# A nanobody against an MpsC domain protein

A glutamate on one of the target's helices is the landmark of this site. The starting nanobody meets it with backbone atoms, a serine and a pair of tyrosines. The target is the Na+-translocating membrane potential-generating system MpsC domain-containing protein of Paenibacillus abyssi.

Target sequence: MIEASVSKALTQWERDFLGRGSVEVKTDILRNMIVVLLKGVMTPAEKLLSKEKDSMLSIKKIRSDMIEAGLPELKSMIHESTSFQVVSFHTDISTKTGERLMVFMLDGNLEESLTSKN

Starting nanobody: QVQLVESGGGLVQAGDSLRLACAASGITIGTYAVGWFRQAPGKEREYIARIGLRSNKTYYADSVKGRYTISRDNAKNTAYLQMNSLKPEDTANYYCAARDYYSRNTKPSYFDYWGQGTQVTVSS

Structure prediction before any mutation:
């Protein structure tokens, strides 16, 4: 439920904020972390440019800046979906595979809160 | 089969209060974002308020901020819109809507489930 909800929200966010229409998103909850794998986050032009080291580093920098600009909304998204606050956020992109990993560290153990419910 | 059913509309006088209810079936309302919209004759559907998924954070359009309160009761699987200090310009058909994900976007197309509406008429 929470995993699917976060995946839907990120899919819409990718479309609305980054202009990307077809991004596959998978979300997993692990202890106090929300781990998200996004596939298909690079355009064909970006994949071609990433074959050169300097271009690859530039793509990573630009992508990182774009995510940082959207971070306040991502934090709101996670809080609304889970009731937990994001205490830190970690992300990087693989230019080879066109995948992005996002890890949201929470102010409590979300996984335990879900399994302690009787 | 998801259903949202609004109730509590009616005719009231300016300055009165009214509470609308949105009873849900086929979903667990406490895990959904719920929004209220209204549509006056000859006008486009207007976003009024929403309550977030599990955090229960609330948001209001400027036109109703301070006068309306959105809430929900998970035990009754029902969302509410408390409307205070009603004005004739609040006259409209009021709709509840739901989605199972977070978005800042309040366009009607971002909501998947809709009720059929309940009429509120405020006389001067």
């Amino acid at each position: 439920m929470i995993e699917a909800s976060v995946s839907k929200a990120l899919t819409q966010w990718e479309r609305d904020f980054l202009g990307r229409g077809s991004v596959e998103v998978k979300t997993d909850i692990l202890r106090n972390m929300i781990v998200v794998l996004l596939k298909g986050v690079m355009t064909p032009a970006e994949k071609l440019l990433s074959k050169e080291k300097d271009s690859m580093l530039s793509i990573k920098k630009i992508r990182s800046d774009m995510i940082e600009a959207g971070l306040p909304e991502l934090k709101s998204m996670i809080h609304e979906s889970t009731s937990f606050q994001v205490v830190s956020f970690h992300t990087d992109i693989s230019t080879k595979t066109g995948e992005r990993l996002m890890v949201f560290m929470l102010d409590g153990n979300l996984e335990e809160s879900l399994t302690s419910k009787n | 089969q998801v259903q949202l059913v609004e109730s509590g509309g009616g005719l009231v006088q300016a300055g009165d209060s009214l509470r609308l209810a949105c009873a849900a079936s086929g979903i667990t309302i406490g895990t959904y974002a719920v929004g209220w919209f209204r549509q006056a004759p000859g006008k486009e559907r207007e976003y009024i308020a929403r309550i977030g998924l599990r955090s229960n954070k609330t948001y209001y359009a400027d036109s109703v901020k301070g006068r309306y309160t959105i809430s929900r009761d998970n035990a009754k699987n029902t969302a509410y819109l408390q409307m205070n200090s009603l004005k004739p310009e609040d006259t409209a058909n009021y709709y509840c809507a739901a989605r199972d994900y977070y978005s800042r976007n309040t366009k009607p197309s971002y909501f998947d489930y809709w009720g059929q509406g309940t009429q509120v008429t405020v006389s001067s």

Every structure here is computed, and every statement about binding is inferred from those structures, with nothing measured. Residues are numbered sequentially along each chain, without an antibody numbering scheme.

The nanobody's CDR2 loop lies against the target's I2 and the stretch from H79 to S83, which includes that glutamate, E80. CDR3 covers helical target residues from S5 to D16 and from E73 to E80. Each variant makes substitutions in the reference, the best nanobody so far, and is compared with it.

## G52V

G52, in the binder's CDR2, only grazes the target's E80. With valine there, the nanobody is far less likely to bind, by the model, and no reliable complex emerges. Glycine has no side chain and allows unusual backbone angles, so valine may crowd the interface or distort the loop.

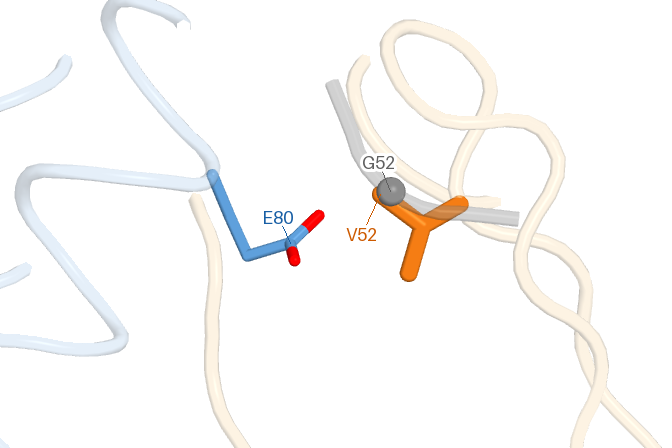
G52V near the target's E80, with the old side chain in gray, the new one in orange and target residues in blue. Throughout, dashed lines are the polar contacts of just the one model drawn; the description keeps to bonds found in a majority of the models.

## R104K

R104, in CDR3, rests against the target's E73 and forms a salt bridge with it. The model rates the lysine variant more likely to bind, and it becomes the reference. Lysine keeps both the packing and the salt bridge, so the contacts do not explain the gain.

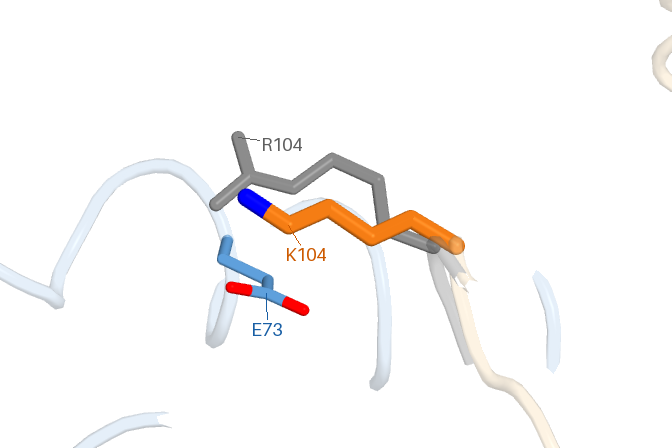
R104K beside the target's E73.

## Y102H and Y110N

In CDR3, Y102 lies across the target's E73, S76, M77 and E80, while Y110 packs against and hydrogen-bonds to the target's Q12 and D16. Replacing both makes binding less likely in the model. H102 reaches only M77 and E80, and N110 keeps just the bond to Q12. New hydrogen bonds, from binder S55 to E80 and binder N105 to D16, apparently fail to make up for the lost aromatic surface.

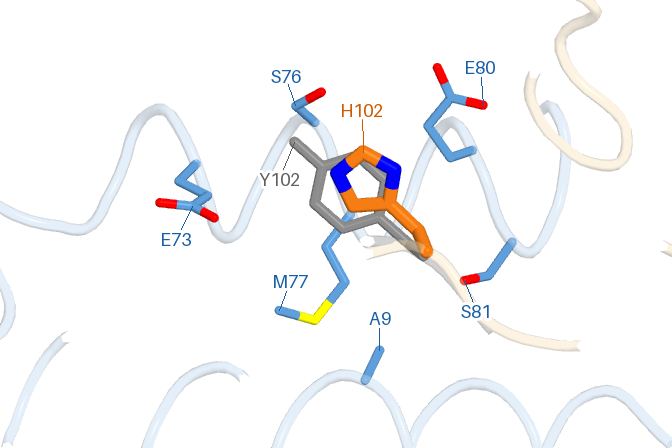
Y102H among target residues including E73, S76, M77 and E80.

## R54D and Y102I

R54, in CDR2, touches the target's I2, S81 and T82, and its backbone hydrogen-bonds to that of E80. Y102 covers the neighboring helical surface. This variant is predicted to be far less likely to bind and has no dependable placement. Aspartate brings a short, negative side chain near E80, and isoleucine lacks a broad ring; either could be responsible.

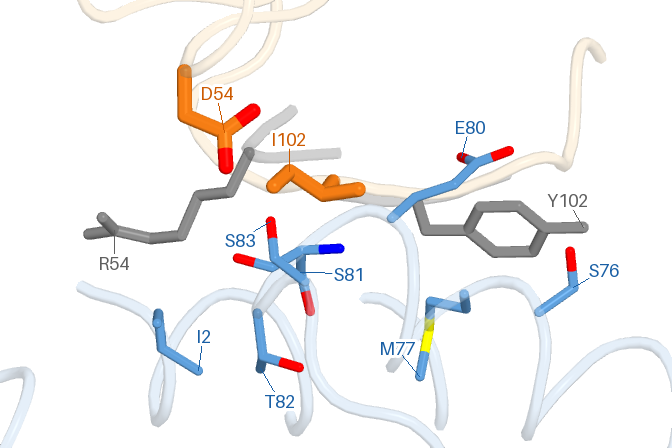
Y102I and R54D with the target's I2, S76, M77 and E80 to S83.

## R54Y and D100E

Here R54, with its contacts to the target's I2 and E80 to T82, changes along with CDR3's D100, which forms a salt bridge with target K8 and a backbone hydrogen bond to S5. The modelled likelihood of binding falls steeply, leaving no trustworthy complex. Tyrosine may fit poorly where flexible arginine lay, or the longer glutamate may misplace its charge.

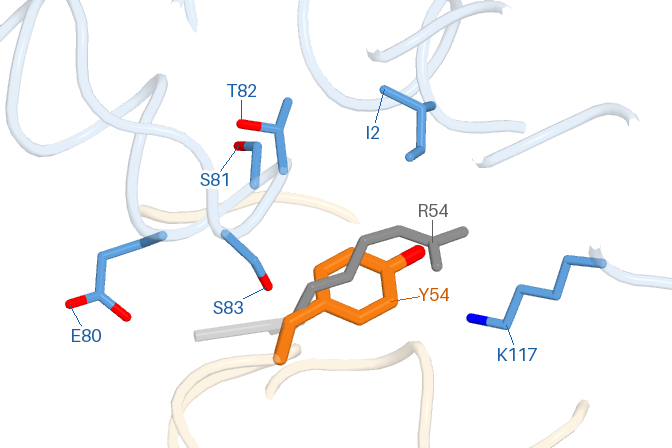
R54Y with target residues including I2, E80, S81 and T82.

## L53H

L53, in CDR2, makes only glancing contact with the target's S5 and E80. Histidine leaves the nanobody much less likely to bind, by the model. H53 hydrogen-bonds to S81 and, through its backbone, to E80, but its neighbor R54 loses its bonds to the backbone of those residues and its contact with T82. The new bonds seem to come at the cost of the loop's overall fit.

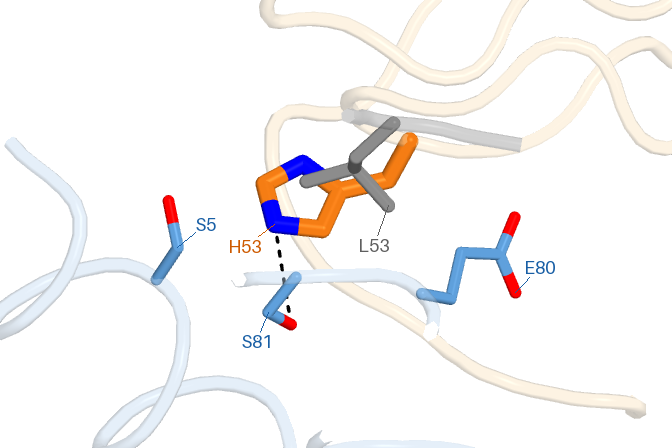
L53H near the target's S5, E80 and S81.

## Y59G and Y102V

Both tyrosines touch the target's E80: Y59 of CDR2 also hydrogen-bonds to it, and Y102 extends to E73, S76 and M77. The model finds this variant far less likely to bind and cannot settle on a pose. Removing both rings probably strips away much of the surface around E80, though their separate shares are unknown.

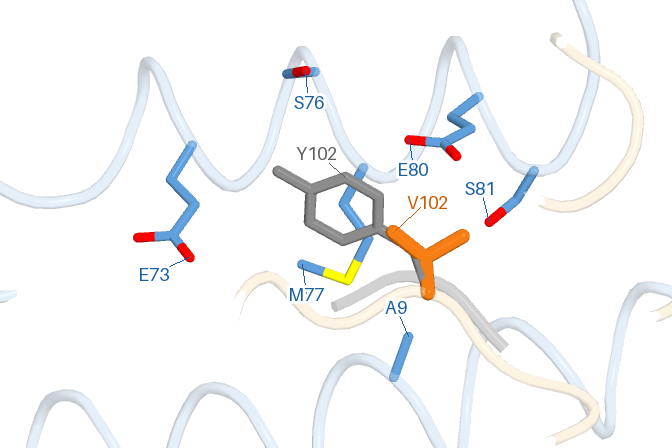
Y102V with target residues including E73, S76, M77 and E80.

## G52R

Arginine replaces the CDR2 glycine at the edge of the target's E80. Binding becomes far less likely in the prediction, with no credible arrangement of the chains. A positive charge might seem suited to a glutamate, but the similar result with valine suggests that position 52 has little tolerance for a side chain.

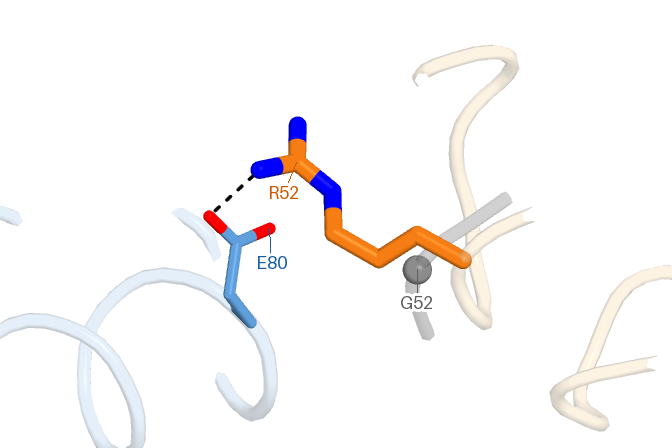
G52R near the target's E80.

## A33S and K57I

A33, in CDR1, has no persistent contact with the target, and K57, in CDR2, just brushes target E80. By the model, this pair is more likely to bind, and both substitutions enter the reference. I57 now leans on the target's H79, binder L53 settles against E80 and S81, and S33 stays out of contact. Better nonpolar packing by CDR2 is a plausible cause, but an indirect effect of serine cannot be excluded.

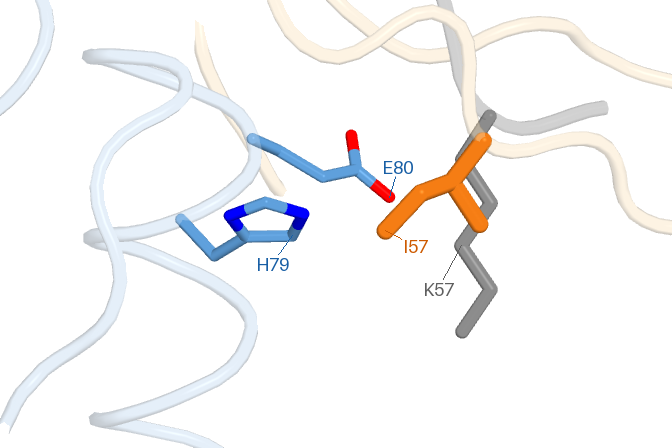
K57I beside the target's H79 and E80.

## S55V and S103R

S55, in CDR2, sits against the target's H79 and E80, and S103, in CDR3, lightly touches target D16. Together the substitutions make binding much less likely, according to the model. R103 gains a salt bridge with D16 and a hydrogen bond to Q12, and V55 adds contact with S83. However, binder L53 and I57 lose their packing, which suggests that CDR2 is displaced.

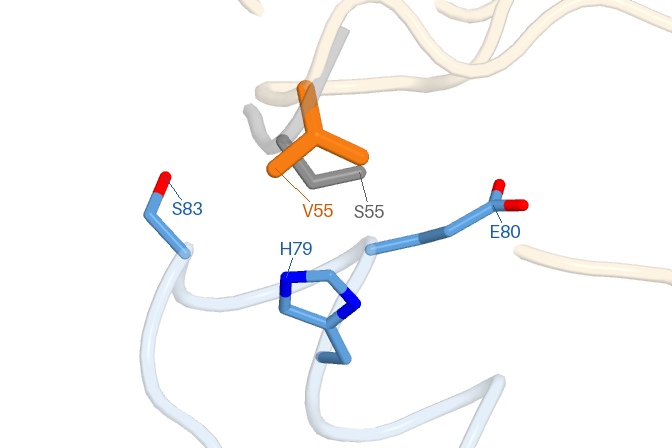
S55V with the target's H79, E80 and S83.

## L53E

In the current reference, L53 lies against the target's E80 and S81. The glutamate variant is far less likely to bind in the model, which yields no convincing complex. A carboxylate here probably repels E80, besides removing a nonpolar contact.

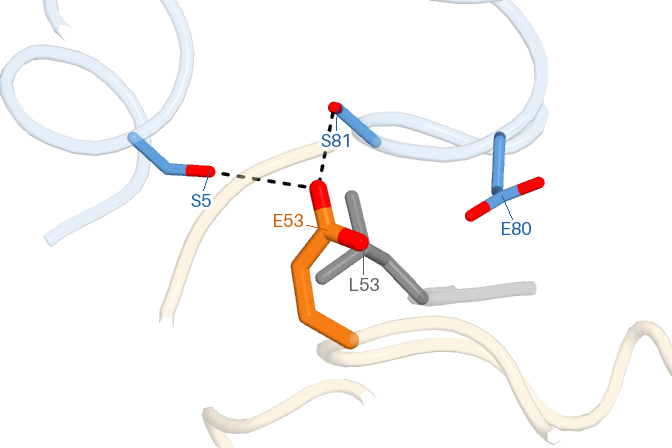
L53E near the target's S5, E80 and S81.

## N56G and K107D

Neither N56 in CDR2 nor K107 in CDR3 touches the target consistently. The predicted likelihood of binding rises, and this variant takes over as the reference. The new residues also stay clear of the target, and binder R54 loses a hydrogen bond to the backbone of S81, so contacts do not account for the result. Glycine might ease the CDR2 turn, or the charge reversal might act indirectly.

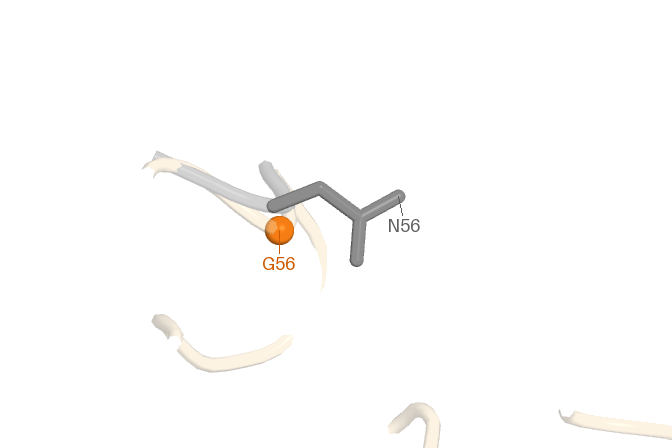
N56G, with no target residue close enough to be drawn.

## Y110R

Y110 rests its ring against the target's Q12 and D16 and hydrogen-bonds to D16. With arginine, the model considers the nanobody less likely to bind. R110 makes a salt bridge with D16 and a hydrogen bond to Q12, but the packing is gone. As the variant containing Y110N also hints, polar bonds alone seem a poor replacement for the ring.

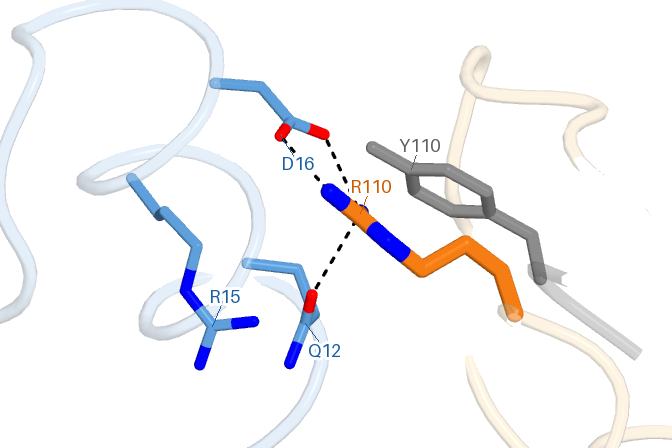
Y110R with the target's Q12, R15 and D16.

## S55Y

S55 nestles against the target's H79 and E80, and its backbone hydrogen-bonds to the E80 backbone and to S83. Tyrosine makes binding far less likely, by the model. Y55 lies instead along S81, T82 and S83, without those backbone bonds. Binder R54 loses its bond to S83, Y59 its packing with E80, and D112 its salt bridge with target K8. The bulky ring appears to shift the whole interface.

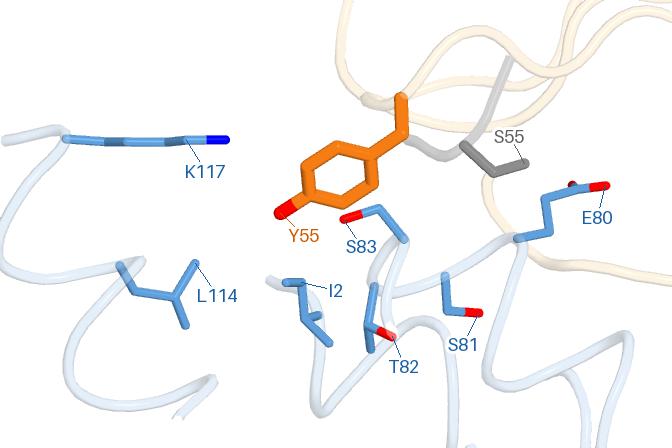
S55Y with target residues including E80, S81, T82 and S83.

## S55Q

Glutamine replaces the same serine, whose backbone bonds to the target's E80 and S83. This variant is less likely to bind in the model, though the drop is smaller than with tyrosine. Q55 keeps contact with H79 and forms new hydrogen bonds to S83, but loses E80, while binder R54 and Y59 also give up contacts. Taken with the valine and tyrosine variants, this suggests that a small residue lets CDR2 sit closest.

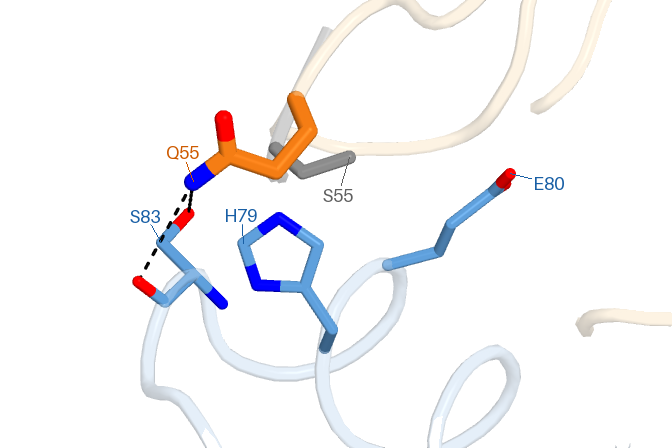
S55Q with the target's H79, E80 and S83.

## Y59H and K104E

Y59 hydrogen-bonds to the target's E80, and K104 pairs with the target's E73. Changing both leaves binding much less likely, and the model finds no reliable pose. Glutamate would face a like charge at E73, and the shorter histidine may not reach E80; the two effects cannot be separated.

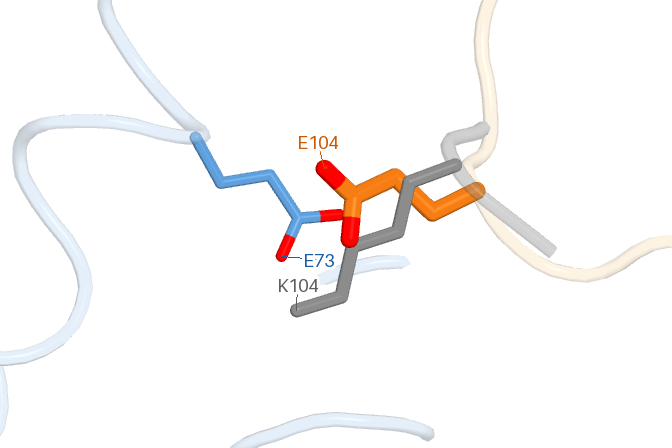
K104E beside the target's E73.

## L53R

The leucine that touches the target's E80 and S81 now becomes arginine. By the model, the nanobody is far less likely to bind. R53 leaves those residues and hydrogen-bonds to target S5, while binder R54 loses contacts with T82 and S83, and S55 with H79. Histidine, glutamate and arginine all fare poorly here, which points to a need for leucine's shape and nonpolar character.

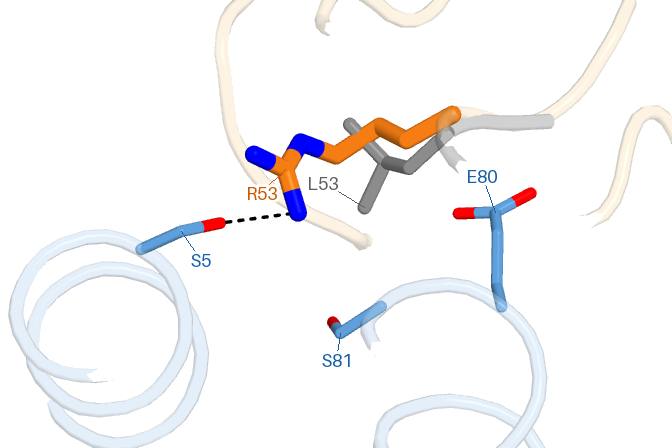
L53R near the target's S5, E80 and S81.

## Y102F and K104P

Both CDR3 residues touch the target's E73, K104 through a salt bridge and Y102 as part of its contact with S76, M77 and E80. The predicted chance of binding drops sharply. F102, lacking the hydroxyl, keeps its other partners but loses E73, and P104 touches E73 without a charge to pair with it. A loosened hold on that glutamate may be the cause, or proline may strain the loop.

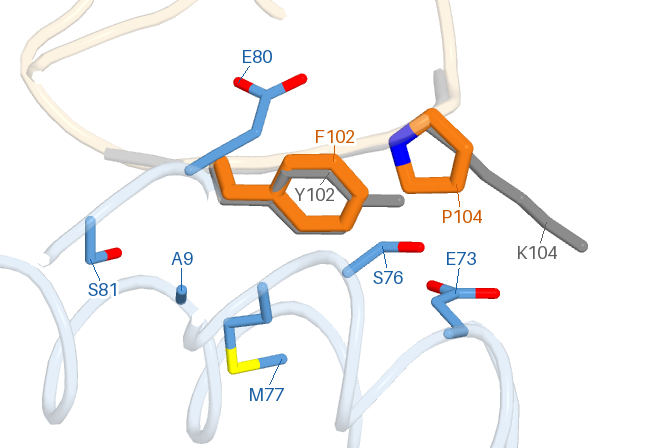
Y102F and K104P with target residues including E73, S76, M77 and E80.

## The final design

The best design carries A33S, N56G, K57I, R104K and K107D. The model rates it far more likely to bind than the starting nanobody and is confident of its interface.

Final nanobody: QVQLVESGGGLVQAGDSLRLACAASGITIGTYSVGWFRQAPGKEREYIARIGLRSGITYYADSVKGRYTISRDNAKNTAYLQMNSLKPEDTANYYCAARDYYSKNTDPSYFDYWGQGTQVTVSS

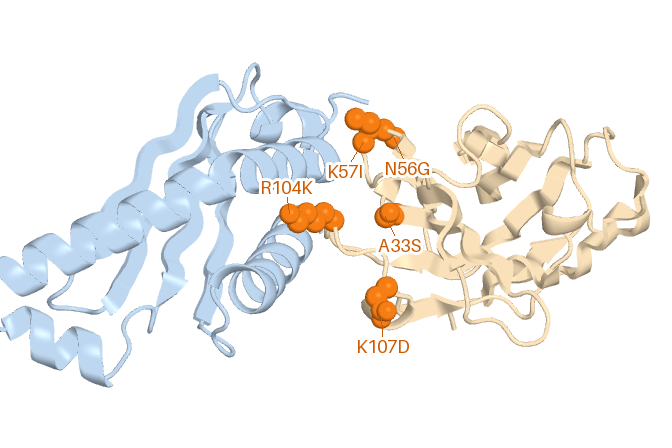
The final complex, with the target in pale blue, the binder in pale orange and side chains that differ from the start as orange spheres.

## What this target wants from a binder

The predictions favor a CDR2 that fits closely along the target's H79 to S83, with backbone hydrogen bonds from binder positions 54 and 55. Single substitutions support glycine at 52, nonpolar leucine at 53 and small serine at 55. R54 reaches the target's I2, S81 and T82, and Y59 bonds to E80, although both are changed only alongside other residues.

In CDR3, the predictions favor tyrosine at 110 against the target's Q12 and D16, and a positive charge at 104 facing E73, with lysine ahead of arginine. Y102 spans the target's E73 to E80, and every variant replacing it fares worse, though each has a second substitution. Y101 covers the target's K8, A9 and Q12, while D100 and D112 pair with K8; Y101 and D112 are never varied.

The modelled gains come from a conservative exchange and from paired substitutions at or beyond the rim of the interface. The predictions argue against larger side chains at 52 or 55, polar or charged ones at 53, and new hydrogen bonds or salt bridges that cost existing packing or backbone contacts.